# Mutating a minibinder against a Shewanella HepT-like protein

The target was a HepT-like ribonuclease domain-containing protein from Shewanella.

Target sequence: MAVNTYILSLRSNLDLYQSQLVELRLLLRQRVLSALECRAAERLVQLLLVSCVSVAKHWAKVITGDCPQDAYQAFECLNEKKSRSNALPMPSLDYWGKLIELRDDLIHQSQDLDPKIIPNMIARNETEALFNFINQGINWLAQQEKQAL

Starting minibinder sequence: MEELLEAASKLSPQAEVAFYTAVMRVERESPESEDFAEKAAKVARVLSKLLSDEDDPRKALELAEELIKAMEEE

Predicted starting complex, target first:
């Protein structure tokens, strides 16, 4: 799939995810989420984390020429090559390691996941960092495609 | 509610989010609907068949809203 098609699809999906997050955040200002709303919140954060990993892998592949073996290696590569990846501030590797674990818990619907984690993350607008990372990667990838002239 | 969540879990992740969004919006407008969860579970099963390989979350949301609203009007 061409990088341009990937970028356009991801941007469109992000706009929808953002609007859906705004709705959930407004509800959280008024009350506790219902069971159904909690499931929606969990799926939405899962999709965002999957998108972060997807972007990180595409980004790392462009920098190194090789596909990362797993999600953590993708972020490790980006962290090691910050100056080549536009030296943008990225949260620590520890931050991404914890988010990768959260992604796995959401995908497997772990019963041990604290039910307050996702609503609190949304209420505190901690998902904004995920959008910032994805947009950073999209913009970087788009610039690389143009410079390949 | 468990039946609704089970049916929804068979949707693609993007369709599942669209479905929950549509359910929340319709339930907000018609909170007294009898058997809402059972009817919504039927909608999730129909969506799974109609959206087979659809990757566009906007199309999924539009279809989910239409089906859930139609369910509530009956």
């Amino acid at each position: 799939m061409a990088v341009n098609t990937y970028i356009l699809s991801l941007r469109s999906n992000l706009d929808l995810y953002q609007s859906q997050l705004v709705e959930l955040r407004l509800l959280l200002r008024q009350r506790v989420l219902s069971a159904l709303e909690c499931r929606a919140a969990e799926r939405l954060v899962q999709l965002l984390l999957v998108s972060c990993v997807s972007v990180a892998k595409h980004w790392a592949k462009v920098i190194t020429g090789d596909c990362p073996q797993d999600a953590y290696q993708a972020f490790e590569c980006l962290n090691e090559k910050k100056s080549r990846s536009n030296a943008l501030p990225m949260p620590s590797l520890d931050y991404w390691g914890k988010l990768i674990e959260l992604r796995d818990d959401l995908i497997h619907q772990s019963q041990d996941l604290d039910p307050k984690i996702i609503p609190n993350m949304i209420a505190r607008n901690e998902t904004e960092a995920l959008f910032n990372f994805i947009n950073q990667g999209i913009n970087w990838l788009a610039q690389q495609e143009k410079q390949a002239l | 509610m468990e039946e609704l969540l089970e049916a929804a879990s068979k949707l693609s992740p993007q369709a599942e989010v669209a479905f929950y969004t549509a359910v929340m919006r319709v339930e907000r407008e018609s909170p007294e609907s009898e058997d809402f969860a059972e009817k919504a579970a039927k909608v999730a099963r129909v969506l799974s068949k109609l959206l087979s390989d659809e990757d566009d979350p906007r199309k999924a949301l539009e279809l989910a809203e239409e089906l859930i609203k139609a369910m509530e009007e009956e």

All structures and binding effects described here were predicted by computer rather than measured in a laboratory.

## Candidate 1: E16P

Proline replaced E16 in the binder's second helix, where the glutamate had formed a salt bridge with target R43. What E16P produced was weaker predicted binding, so the starting design remained the reference.

The proline could not be placed reliably against the target. It removed a favorable charge and may also have strained the helix, since proline cannot donate a backbone hydrogen bond.

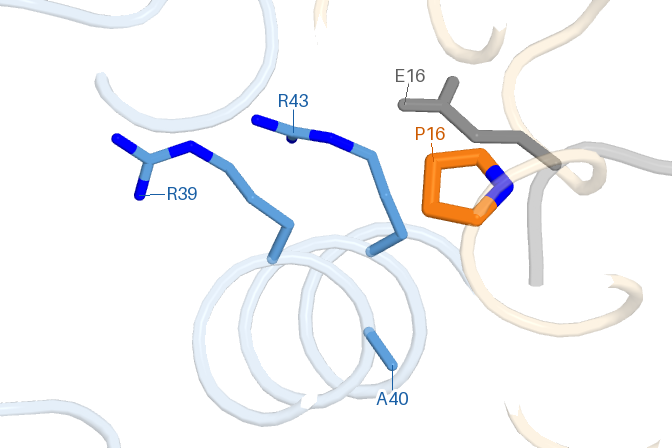
E16P near target R39, A40 and R43, with the old side chain in gray, the new one in orange and target residues in blue. In every panel, a dashed line is a polar contact in that particular model; some don't hold up in repeat predictions, and the text doesn't count them.

## Candidate 2: T21F

Binder T21, in helix 2, touched and hydrogen-bonded to target Q20. For T21F, the model expected binding to rise sharply, and this candidate became the reference.

The phenylalanine gave up the hydrogen bond but reached across target Q20, E23, L24 and L44. Covering those leucines with a large nonpolar ring probably outweighed the loss. Elsewhere, binder Q14 met target L47 and binder R58 met target L16, while binder M1 and M24 lost touch with target L36 and L24, respectively.

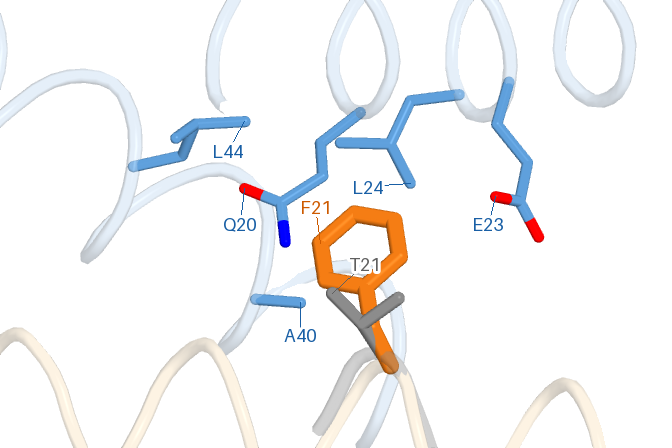
T21F beside target Q20, E23, L24, A40 and L44.

## Candidate 3: R28Q

R28, in a binder loop, formed a salt bridge with target E23. Once R28Q was introduced, the design was predicted to bind about as tightly as before, and the reference was kept.

The glutamine made no lasting contact with the target. The bridge was apparently worth little, as is common when water competes for exposed charges.

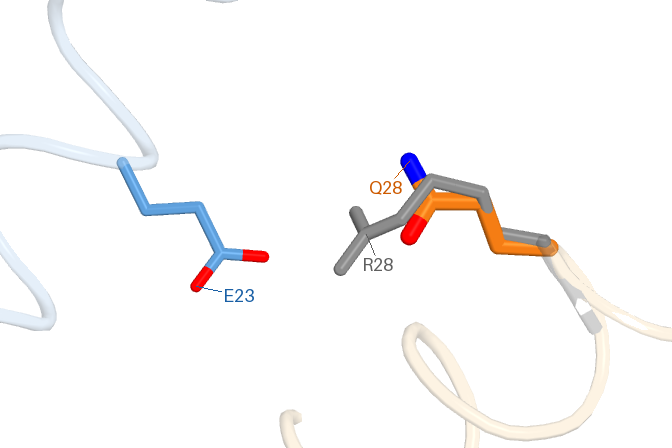
R28Q shown with target E23.

## Candidate 4: L5K+F21W

Binder L5, in helix 1, rested against target R39, while binder F21 touched target Q20, E23, L24 and L44. L5K+F21W produced much weaker modelled binding and was dropped.

The lysine still touched target R39, bringing like charges together. The tryptophan kept most of the ring's partners but exchanged target L44 for A40, and binder M1 and E27 picked up target L36. Repulsion, a poorly fitting ring or both could have been responsible.

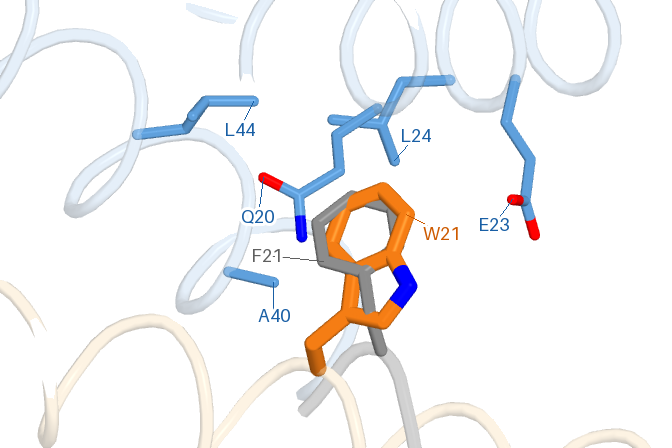
F21W among target Q20, E23, L24, A40 and L44.

## Candidate 5: F21V

Valine replaced binder F21, whose ring had spanned the target from Q20 to L44. The model expected binding to fall steeply with F21V, so phenylalanine stayed.

The valine reached only target Q20. Binder M1 and M24 regained their starting contacts without making up the difference. Nonpolar character alone seemed insufficient here: the side chain also needed reach.

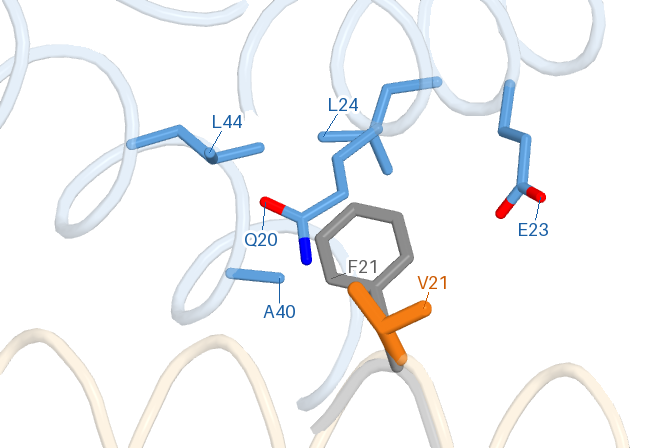
F21V with target Q20, E23, L24, A40 and L44.

## Candidate 6: F21L+R25E

Two helix 2 residues changed together: binder F21, which touched target Q20, E23, L24 and L44, and binder R25, which formed a salt bridge with target E23. With F21L+R25E in place, the design became a much weaker binder in the prediction and was set aside.

The leucine touched only target Q20, and the glutamate found no stable partner. Binder V17 also lost target L47, and binder M24 lost target L36. Both the reduced packing and the charge reversal near an acidic residue plausibly hurt, but their effects could not be separated.

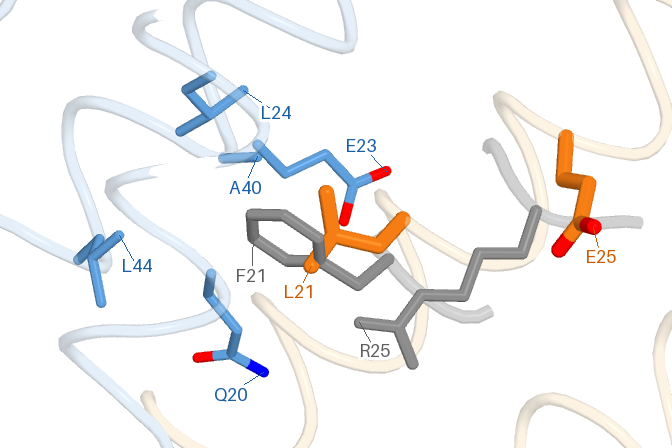
F21L+R25E beside target Q20, E23, L24, A40 and L44.

## Candidate 7: Y20H

Binder Y20, in helix 2, lay against target L36, R39 and A40. What Y20H yielded was weaker computed binding, and the reference stood.

The histidine touched the same residues, and binder E16 even gained a salt bridge with target R39, so the contacts did not explain the decline. Perhaps the smaller, more polar ring covered the surface less well.

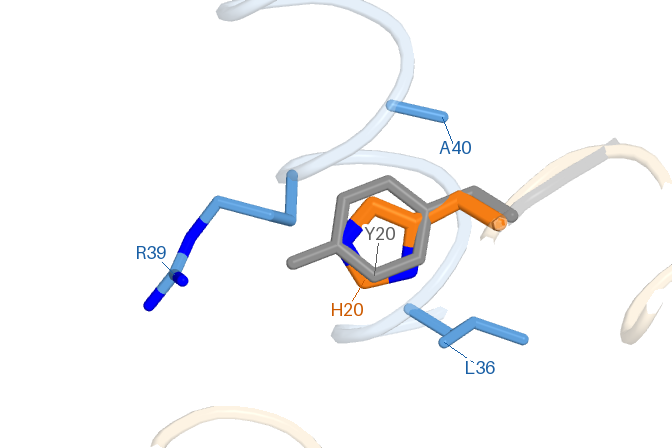
Y20H next to target L36, R39 and A40.

## Candidate 8: L5Q+F21W

Glutamine replaced binder L5, a neighbor of target R39, while tryptophan replaced binder F21 over target Q20, E23, L24 and L44. For L5Q+F21W, binding was expected to drop sharply, and neither mutation was kept.

The glutamine still touched target R39. The tryptophan again traded target L44 for A40, this time adding a hydrogen bond to target E23, and binder V17 also lost target L44. A large decline without the lysine's charge cast suspicion on tryptophan, although F21W was never tested alone.

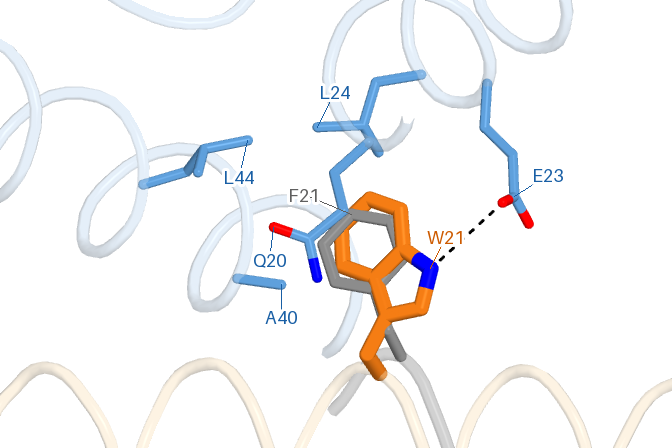
F21W shown against target Q20, E23, L24, A40 and L44.

## Candidate 9: F21S

Serine took the place of binder F21 and its broad contact with target Q20, E23, L24 and L44. Once F21S was introduced, the design became a far weaker predicted binder, leaving the reference unchanged.

Like the original threonine, serine touched and hydrogen-bonded to target Q20 alone. Binder L4 lost target L36, and binder R58 lost target L16. A hydrogen bond again appeared to be a poor substitute for the ring.

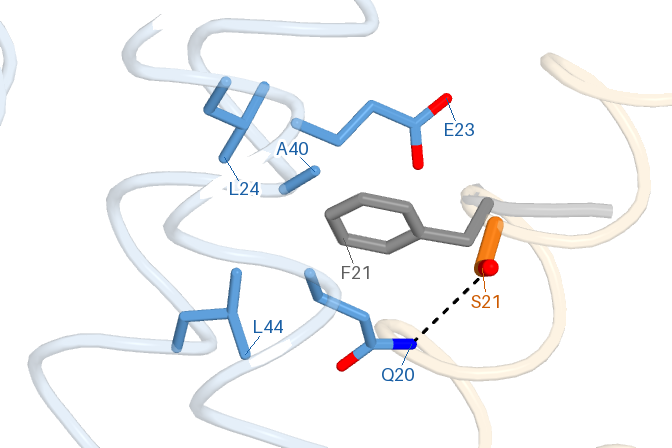
F21S near target Q20, E23, L24, A40 and L44.

## Candidate 10: L4F+R58H

Binder L4, in helix 1, touched target L36. Binder R58, in helix 4, leaned on target L16 and hydrogen-bonded to target S12, including its backbone. L4F+R58H produced weaker predicted binding and was not carried forward.

Both new side chains preserved those interactions, but binder L5 lost target R39. The bulkier phenylalanine may have displaced its neighbor, or histidine may have been an imperfect stand-in for arginine.

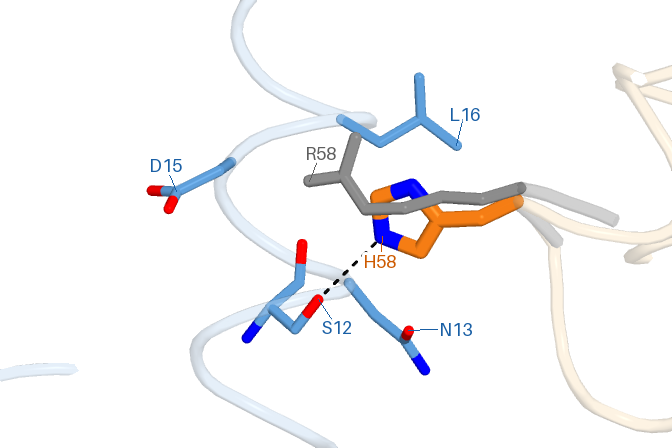
R58H with target S12, N13, D15 and L16.

## Candidate 11: L5F+E32I

Binder L5 touched target R39, whereas E32, in a binder loop, had no consistent target partner. For L5F+E32I, the model expected binding to rise, and both mutations entered the reference.

The new phenylalanine spread over target A35, L36 and R39. The isoleucine only grazed target L36, which binder M1 also touched again. Broader packing by the ring was a plausible explanation, but neither mutation was tested alone, so the gain belonged to the pair.

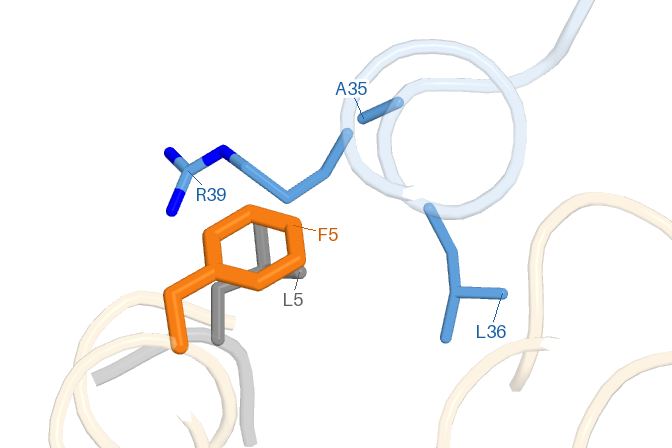
L5F beside target A35, L36 and R39.

## Candidate 12: V17A

Binder V17, in helix 2, sat against target R43, L44 and L47. With V17A introduced, the design became a tighter binder in the model and took over as the reference.

The alanine merely brushed target R43 and L47, while binder Y20 gained contact with target R43. Trimming the side chain may have let neighboring residues settle closer. Alanine also favors a helix more than branched valine does.

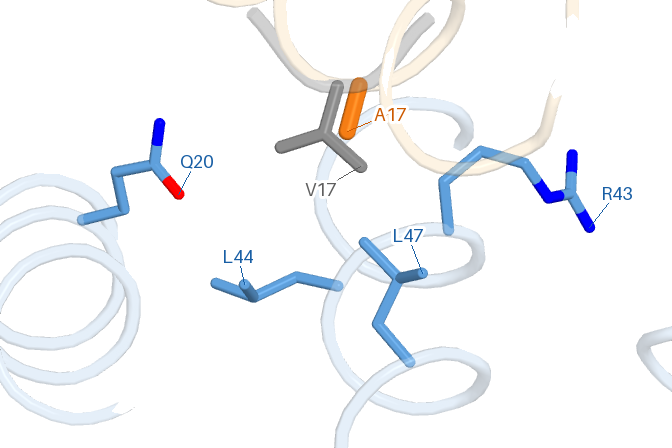
V17A among target Q20, R43, L44 and L47.

## Candidate 13: P57A

Binder P57, in helix 4, nestled against target N13, L16 and Y17. What P57A produced was weaker computed binding, so proline was retained.

The alanine held no steady contact, and a salt bridge gained between binder R28 and target E23 did not compensate. Proline's compact ring probably supplied a fit that a methyl group could not.

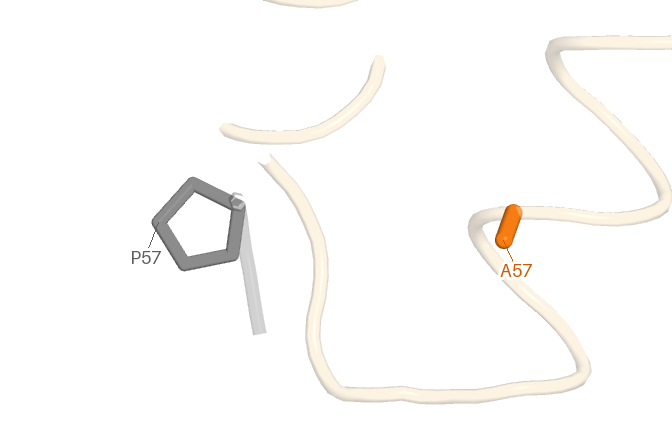
P57A, with the old binder laid onto the new pose and no target residue close enough to draw.

## Candidate 14: M24I+P57A

Binder M24, in helix 2, touched target L24, L36 and E37, and binder P57 touched target N13, L16 and Y17. For M24I+P57A, the model expected a steep fall in binding, and the pair was discarded.

The isoleucine kept target L36 and E37 but missed L24, and the alanine again lacked a partner. Binder R58 lost its hydrogen bonds to target S12 and binder L4 lost target L36, although binder R28 engaged target E23. The decline exceeded that of P57A alone, suggesting that the longer, flexible methionine fitted better, at least in this combination.

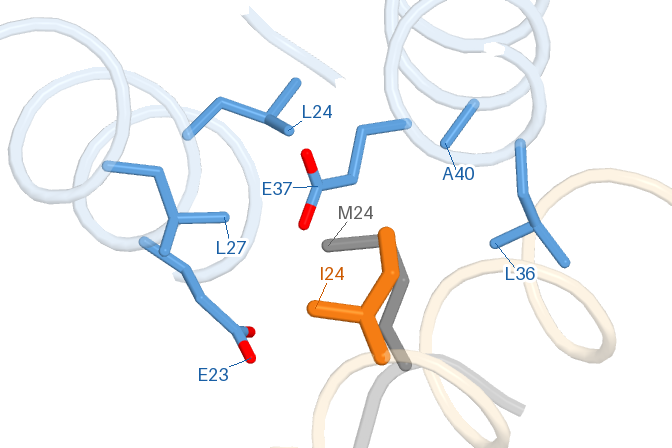
M24I with target E23, L24, L27, L36, E37 and A40.

## Candidate 15: P57L

Leucine replaced binder P57 at its contact with target N13, L16 and Y17. Once P57L was made, the design became a weaker predicted binder, and the reference stayed.

The leucine reached target L16 and Y17 but not N13. With both alanine and leucine falling short, proline's particular shape or backbone restraint seemed to matter more than nonpolar bulk.

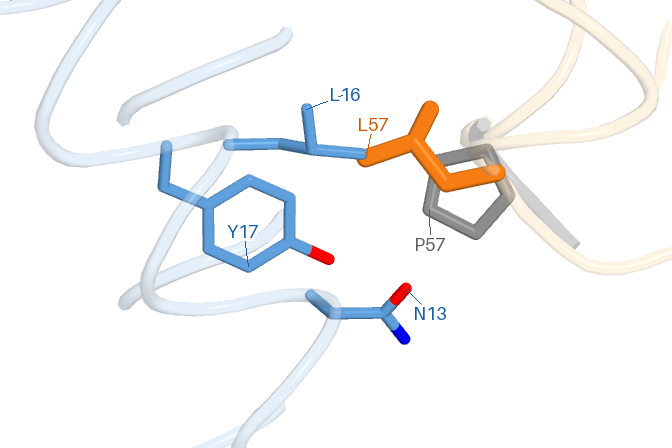
P57L next to target N13, L16 and Y17.

## Candidate 16: S48L+P57A

Binder S48, in helix 3, had no persistent target contact, while binder P57 lay against target N13, L16 and Y17. S48L+P57A gave much weaker modelled binding and was not adopted.

Neither new residue engaged the target steadily. Binder M24, R25 and R28 gained contacts with target E23, but binder L4 and M24 lost target L36, and binder R58 lost its bond to the backbone of target S12. S48L seemed to add to the cost of P57A indirectly, perhaps by shifting how the binder sat.

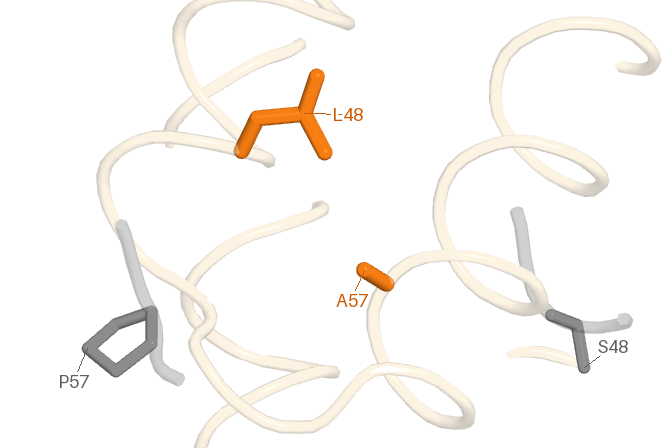
S48L+P57A, with the old binder overlaid on the new pose and no target residue near enough to show.

## Candidate 17: E16Q

Binder E16 rested on target R43 and formed a salt bridge with it. For E16Q, the model expected binding to hold roughly steady, and the reference was kept.

The glutamine still touched target R43, without the bridge. Binder P13 met target Q46, binder M24 met target E23 and binder E27 hydrogen-bonded to target S34, while binder L4 and M24 lost target L36. The charge appeared dispensable, which suggested that E16P had suffered mainly from proline's effect on the helix.

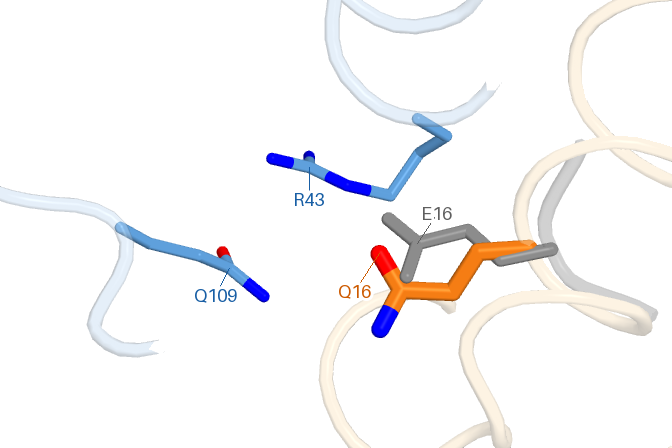
E16Q shown with target R43 and Q109.

## The final design and what the target wants

The best design was candidate 12, carrying L5F+V17A+T21F+E32I. It was predicted to bind far better than the start, with a confidently modelled interface.

Final sequence: MEELFEAASKLSPQAEAAFYFAVMRVERESPISEDFAEKAAKVARVLSKLLSDEDDPRKALELAEELIKAMEEE

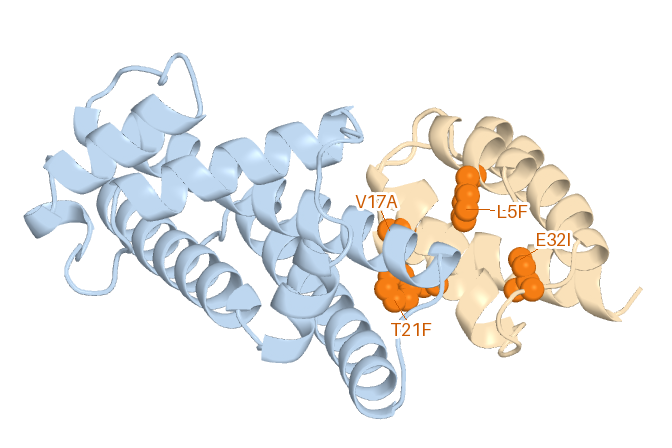
The final complex, with the target in pale blue, the binder in pale orange and side chains that differ from the start as orange spheres.

Above all, the predictions favored phenylalanine at binder position 21, where it ended up against target Q20, L24, A40 and L44. Along the same helix, they favored a small alanine at 17, tyrosine at 20 over target L36, R39, A40 and R43, and probably methionine at 24.

On the flanks, they favored binder P57 against target N13, L16 and Y17, beside binder R58 and its hydrogen bonds to target S12. Binder F5, covering target A35, L36 and R39, was favored in combination with binder I32. The salt bridges from binder E16 and R28 mattered little, while that from binder R25 was never tested alone.

The predictions argued against small side chains at binder position 21, proline at 16, histidine at 20, and alanine or leucine at 57. Evidence against tryptophan or leucine at 21, or like charges facing target R39 and E23, came only from paired mutations. Overall, they favored well-fitted nonpolar packing over additional polar bonds or sheer bulk.